The target is a leucine-rich repeat-containing N-terminal plant-type domain-containing protein from Pentapetalae.

Target sequence, possibly one domain of the protein: MPLNWSSPDCCHWEGVACGPNSRVTSLELPVRGLRGSISPSLGNLTYLSHLNLTRNWLSGNLPDVLLSRFTHLGILSSNKLFNERPLSLPLPFSIQVVDLSSNLFTQMIQTSFLKMASALVIFNVSYNFFSGPLHHLSAPVPHS

Starting nanobody, numbered sequentially rather than by an antibody scheme: EVQLVESGGGLVQAGGSLRLSCVASGINAGLEMAAWYRQPPGNERDWVATIPEDIIRYADSVKGRFTVSRDNAKNTLYLQMNSLEPEDTATYYCWDRDHGIWGQGTLVTVSS

This is the structural model for those sequences.
């Protein structure tokens, strides 16, 4: 099923929640059989705070602009995502949960990625193919 | 218990070729989510190539020179390395993502 985020009444779609002024704040679409790549246009949802796309068949490069929308929760685990560039754009300071586990990420995670994430409770990047000093994080890590 | 054993490393002159093998034992499902890494002397382990079932990807430094393949009947991954350069000198490891298991590694030395 194609997802049209510019549709006037998307706030009533299953898995979509909106806040005041009918702006999308939450996308909860786990286990929906979603395929294809994540469009960078998802970053146009400037009020997005909670994103959960776990256990789909999403593939391709993870758009940098989407990471800037991880203001509270970003769960993309168990997909076929990869990164063409190091993860370097700082996560928002308010982010509490990031789960990128069980994907095909290969480029390193730079320290700048976590520099501002002082509220982070869960950071899971296990079961990937990361390069560099964090290649050890590709194995399962203890949960907090 | 899963074990990975790499082989095929050795000394080769620049411009030469080697083929590495990684044999898995004790795996019922095979090596579906596996990769080749390398660790140059005194450096970190870096990703070289990934062998997910549908999509093979390579690090930029080896594209066009290295080719991965697998033989599922033998539970074996291969890394064909052509046009070798001194910068390819490293210990090469195979990695099974799903089991969290590394092999012991096989040393490749490329002399100028």
């Amino acid at each position: 099923m194609p997802l049209n985020w510019s549709s006037p009444d998307c706030c009533h779609w299953e898995g979509v929640a909106c806040g005041p002024n009918s702006r999308v704040t939450s996308l909860e679409l786990p286990v929906r059989g979603l395929r294809g790549s994540i469009s960078p246009s998802l970053g146009n949802l400037t009020y997005l705070s909670h994103l959960n796309l776990t256990r789909n068949w999403l593939s391709g490069n993870l758009p940098d602009v989407l990471l800037s929308r991880f203001t509270h929760l970003g769960i993309l685990s168990s997909n076929k995502l990869f990164n063409e560039r190091p993860l370097s754009l700082p996560l928002p300071f308010s982010i509490q949960v990031v789960d990128l586990s069980s994907n095909l990420f290969t480029q390193m995670i730079q320290t700048s990625f976590l520099k501002m994430a002082s509220a982070l409770v869960i950071f899971n990047v296990s079961y990937n193919f990361f390069s560099g000093p964090l290649h050890h994080l590709s194995a399962p890590v203890p949960h907090s | 218990e899963v074990q990975l054993v790499e082989s095929g490393g050795g000394l080769v002159q620049a411009g030469g070729s080697l083929r590495l093998s990684c044999v898995a034992s004790g795996i019922n499902a095979g090596l579906e989510m596996a990769a080749w890494y390398r660790q140059p002397p005194g450096n970190e382990r870096d990703w070289v190539a990934t062998i997910p079932e549908d999509i093979i990807r390579y690090a930029d430094s080896v594209k066009g020179r290295f080719t991965v393949s697998r033989d599922n009947a033998k539970n074996t991954l291969y890394l064909q390395m052509n046009s070798l350069e001194p910068e390819d000198t490293a210990t090469y490891y195979c990695w099974d993502r799903d089991h969290g298991i590394w092999g012991q590694g096989t040393l490749v030395t490329v002399s100028s």

Every structure and outcome here comes from computation, and none has been measured.

The R57W change is predicted to hurt binding severely. In the starting design, Arg57 of the binder's CDR2 packs against the target's Phe82 and hydrogen-bonds to its Thr106. A rigid tryptophan may not fit where the flexible arginine does, but the variant cannot be placed reliably on the target, so this is only an inference. The starting sequence remains the working design.

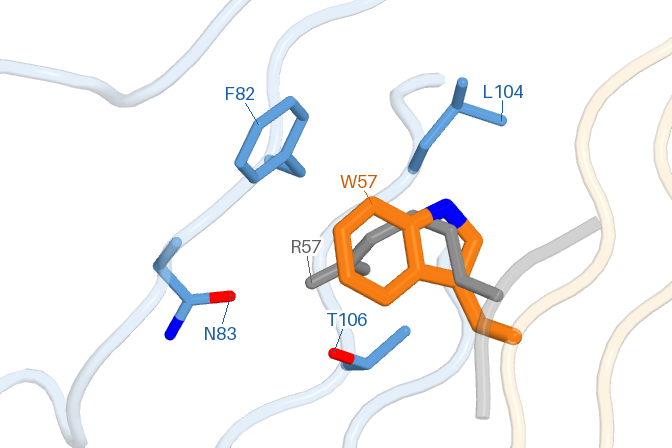
R57W beside target Phe82, Leu104 and Thr106, with the old side chain in gray, the new one in orange and the target's residues in blue. Dashes in these pictures mark polar contacts in a single prediction; some don't hold up in repeat predictions, and the text doesn't count them.

Introducing R57F+D98L is expected to lower binding sharply. Position 57 again receives an aromatic ring, this time unable to hydrogen-bond, while leucine replaces a CDR3 aspartate that only grazes target Tyr127. No dependable complex emerges. The result echoes R57W, although either substitution could be responsible, and both are dropped.

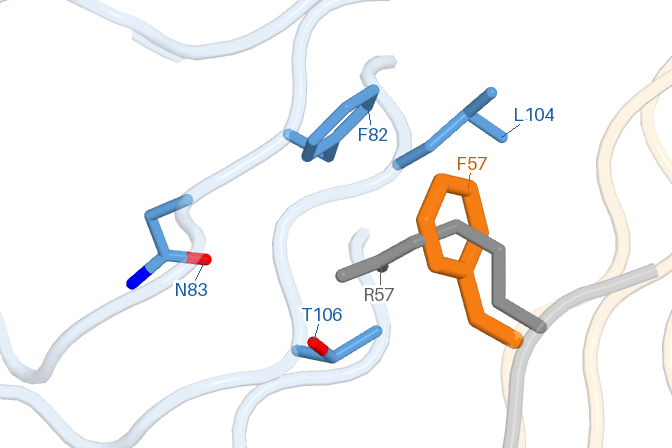
R57F near target Phe82, Leu104 and Thr106.

Engineered into the working design, R97W greatly loosens predicted binding. Arg97, in CDR3, lies against target Tyr127, Asn128 and Phe129 and hydrogen-bonds to the backbone of Asn103 and Tyr127. Arginine suits such a site because its long stem packs while its tip donates hydrogen bonds. Tryptophan probably cannot reproduce that geometry, though its pose is too uncertain to say. Arg97 stays.

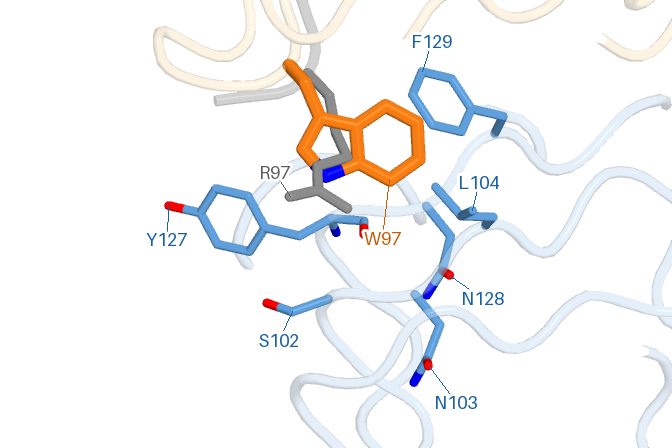
R97W, laid onto the earlier design's pose, near target Asn103, Tyr127, Asn128 and Phe129.

It seems that A34V+G100Q is favorable to predicted binding. In CDR1, Ala34 only brushes target Phe129, and Val34 makes no persistent contact. In CDR3, Gln100 packs against target Tyr127, where glycine had no steady contact. That added packing is a plausible source of the gain, but valine could also help by supporting the nanobody's fold. Both substitutions enter the working design.

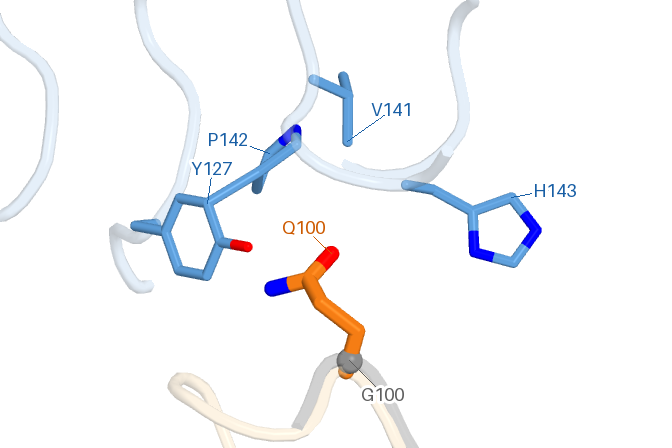
G100Q with target Tyr127, Val141, Pro142 and His143.

With R97H+D98E, the binder's modelled hold on the target loosens drastically. The binder's Arg97 now packs on target Ser102 as well as Tyr127 through Phe129, and still bonds to the Asn103 backbone. Histidine is shorter and mostly uncharged, whereas glutamate keeps the charge of the peripheral Asp98. Losing arginine's reach is the likelier cause, but the substitutions come together and yield no trustworthy pose. Neither is kept.

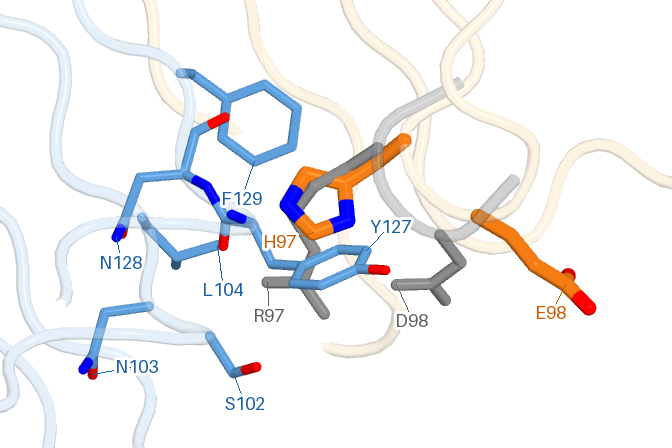
R97H+D98E near target Ser102, Asn103, Tyr127 and Phe129.

On the matter of T50I+E53D, predicted binding suffers. Both positions are in CDR2. Thr50 packs on target Phe129, and isoleucine keeps that contact while also reaching Thr106. Asp53 retains the salt bridge that Glu53 makes to target Lys80, and the binder's Asp46 gains a hydrogen bond to target Ser131. The contacts do not explain the loss, a reminder that added contacts need not mean a better fit. The pair is discarded.

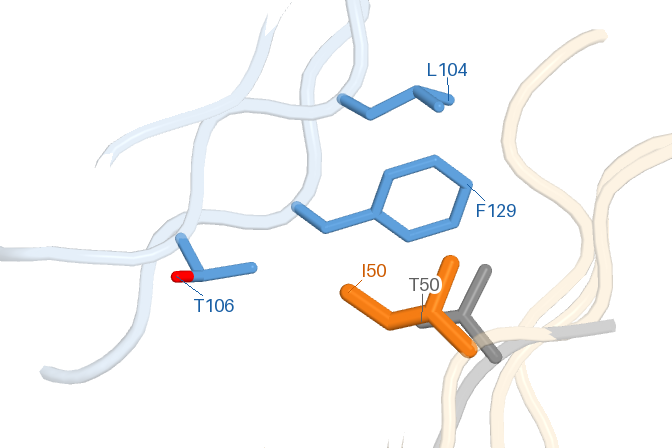
T50I with target Leu104, Thr106 and Phe129.

The E53K+D98S change hurts binding in the prediction. Lysine at binder position 53 abolishes the salt bridge to target Lys80 and finds no other steady partner, while Ser98 skims target Tyr127 just as aspartate does. Swapping an attractive charge for a repulsive one is the natural explanation, though it is not tested alone. The working design is unchanged.

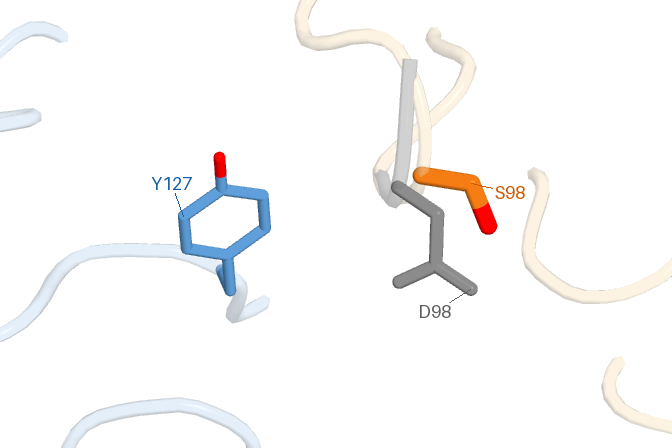
D98S beside target Tyr127.

Introducing W95F is predicted to raise binding. Trp95, at the base of CDR3, packs against target Asn128 and Phe129, and phenylalanine keeps only the Phe129 contact. The smaller ring may fit more comfortably around Phe129 while preserving aromatic packing. Phe95 is carried forward.

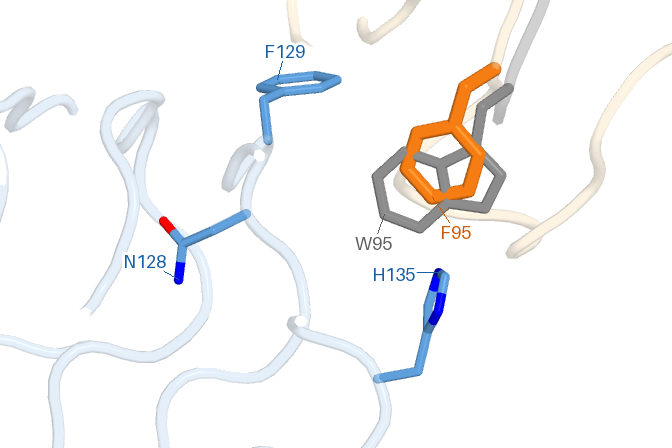
W95F with target Asn128, Phe129 and His135.

Engineered into the working design, G30N+P52A tightens modelled binding. Position 30, in CDR1, has no lasting target contact as either glycine or asparagine. Position 52, in CDR2, rests on target Leu104 as either proline or alanine. The contacts leave the gain unexplained. Glycine and proline both strongly influence backbone shape, so either loop might settle differently. Both substitutions are retained.

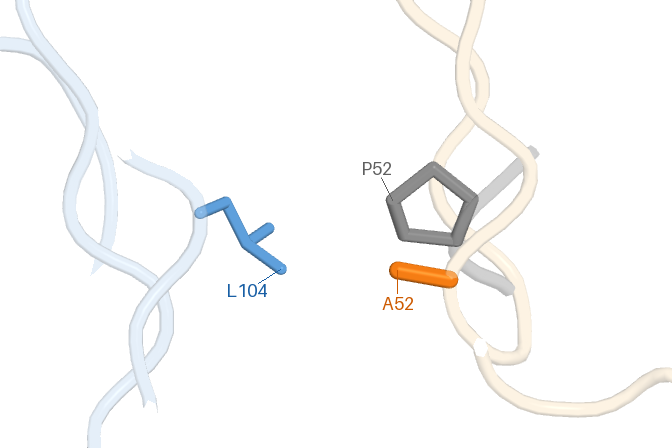
P52A against target Leu104.

It seems that R57M+D98Y is unfavorable to predicted binding. In the working design, the binder's Arg57 packs on target Phe82 but no longer shows its Thr106 hydrogen bond. Methionine keeps the Phe82 contact and adds Leu104. Tyr98 still only grazes target Tyr127, and the binder's Arg97 regains a hydrogen bond to that residue's backbone. These contacts do not account for the decline, which could come from either substitution. The variant is set aside.

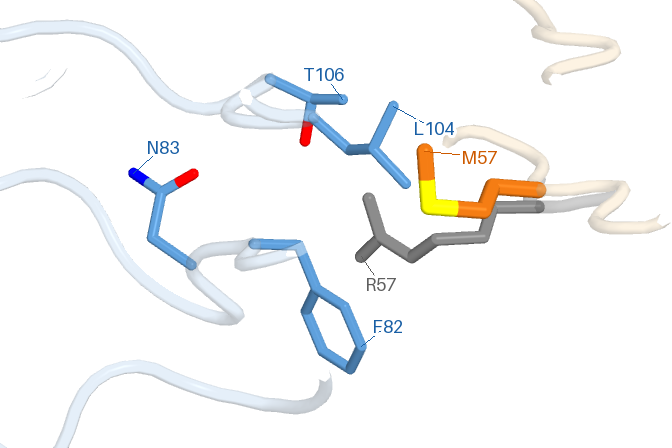
R57M near target Phe82, Leu104 and Thr106.

With R97M, the binder's predicted hold on the target loosens. Methionine mimics arginine's stem and still packs on target Tyr127, Asn128 and Phe129, but it loses the Ser102 contact and the hydrogen bond to the Asn103 backbone. This single substitution suggests that arginine's charged tip contributes something packing alone cannot replace. Arg97 remains.

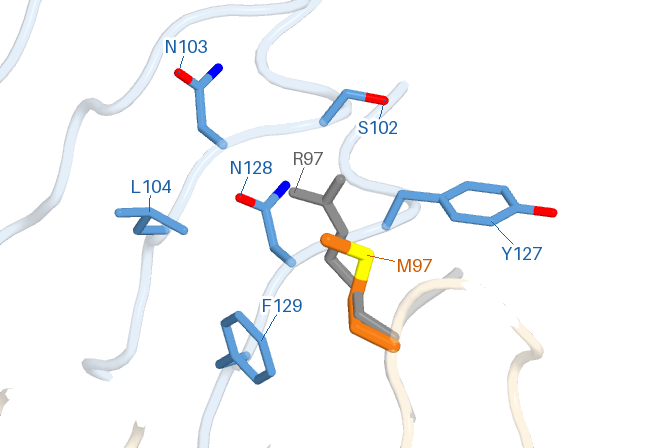
R97M with target Ser102, Asn103, Tyr127 and Phe129.

On the matter of F95S, computed binding suffers. Serine makes only glancing contact with target Phe129, and the binder's framework Tyr37 loses its hydrogen bond to the backbone of target Phe130. Shrinking this side chain probably leaves a gap and unsettles its neighbors. Read alongside W95F, this points to an optimal size at position 95, and phenylalanine stays.

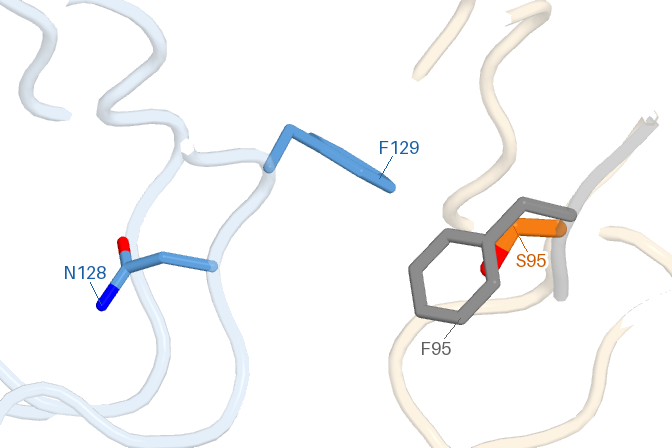
F95S beside target Asn128 and Phe129.

The A35S change is expected to hurt binding. Alanine and serine both pack against target Phe129 from CDR1, so no contact is lost. A plausible cost is burying a hydroxyl group, which prefers water or a hydrogen-bond partner, against a nonpolar ring. The working design keeps Ala35.

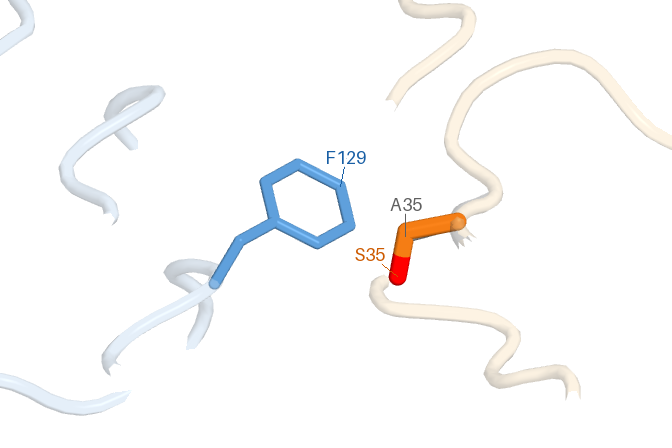
A35S against target Phe129.

Introducing R57L+F95W lowers predicted binding. Leu57 packs on target Phe82 as arginine does, and Trp95 packs on target Phe129 as phenylalanine does. Restoring tryptophan undoes a substitution that was favorable alone, so it may explain the loss, and leucine's own effect is unresolved. Neither is adopted.

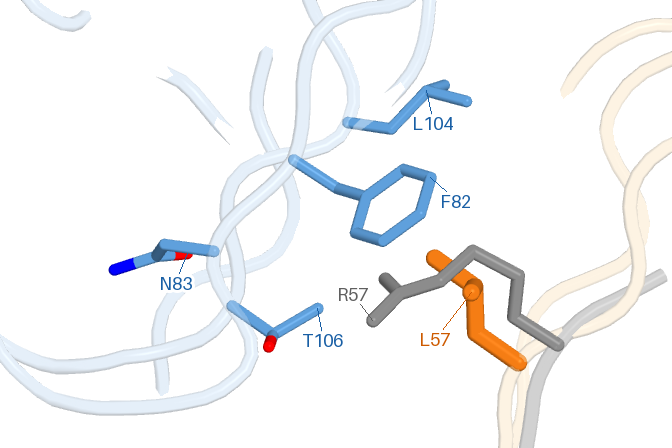
R57L near target Phe82, Leu104 and Thr106.

Engineered into the current working design, R97W again greatly loosens predicted binding. This time the variant can be placed on the target. Tryptophan packs on the same target residues as arginine, Ser102 and Tyr127 through Phe129, but hydrogen-bonds to the backbone of Tyr127 instead of Asn103. As with methionine, the positive charge and the Asn103 bond are gone, and the bulky ring may add strain. The substitution is rejected.

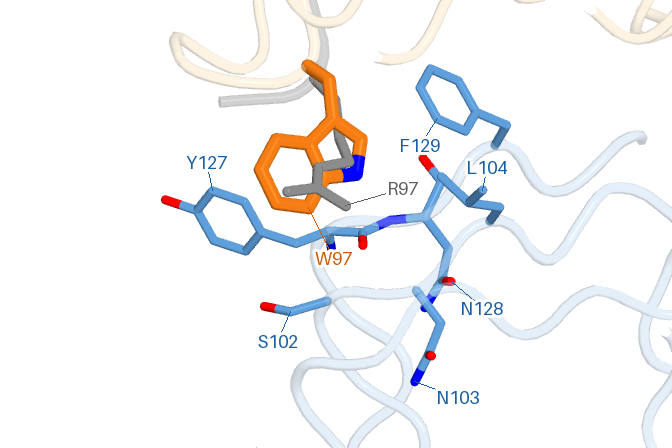
R97W with target Ser102, Asn103, Tyr127 and Phe129.

The best design overall carries G30N+A34V+P52A+W95F+G100Q. It is predicted to bind far better than the starting nanobody, and its interface is modelled with confidence.

Final sequence: EVQLVESGGGLVQAGGSLRLSCVASGINANLEMVAWYRQPPGNERDWVATIAEDIIRYADSVKGRFTVSRDNAKNTLYLQMNSLEPEDTATYYCFDRDHQIWGQGTLVTVSS

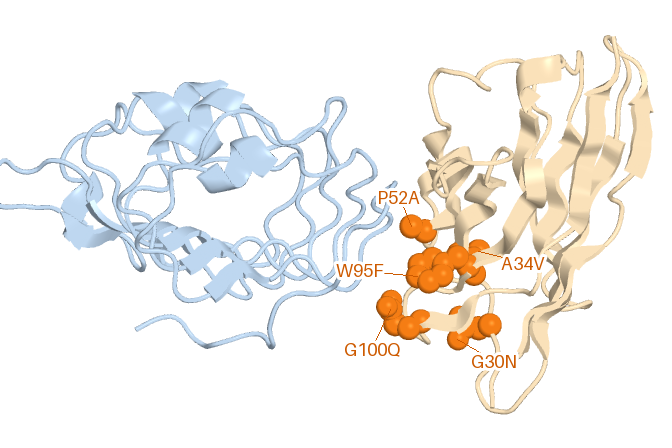
The final complex, with the target in pale blue, the binder in pale orange and the side chains that differ from the start as orange spheres.

The predictions favor a binder that fits closely around target Phe129, using Ala35, Tyr37, Thr50, Phe95 and Arg97. Position 35 does better with a small nonpolar side chain than with serine, and position 95 prefers phenylalanine to both tryptophan and serine. Position 97 favors arginine, which combines packing with a hydrogen bond to the target's Asn103 backbone. The binder's framework also takes part, with Tyr37, Arg45 and Trp47 hydrogen-bonding along the target from Phe129 to Gly132, though these positions are never varied.

On more tentative evidence from paired substitutions, the predictions favor binder Glu53 opposite target Lys80, Ala52 against Leu104 and Gln100 against Tyr127. They also favor keeping the binder's Arg57 on target Phe82, since every variant replacing it fares worse. They argue against aromatic rings at binder positions 57 and 97, a positive charge facing target Lys80, and adding hydrophobic bulk simply to touch more of the target.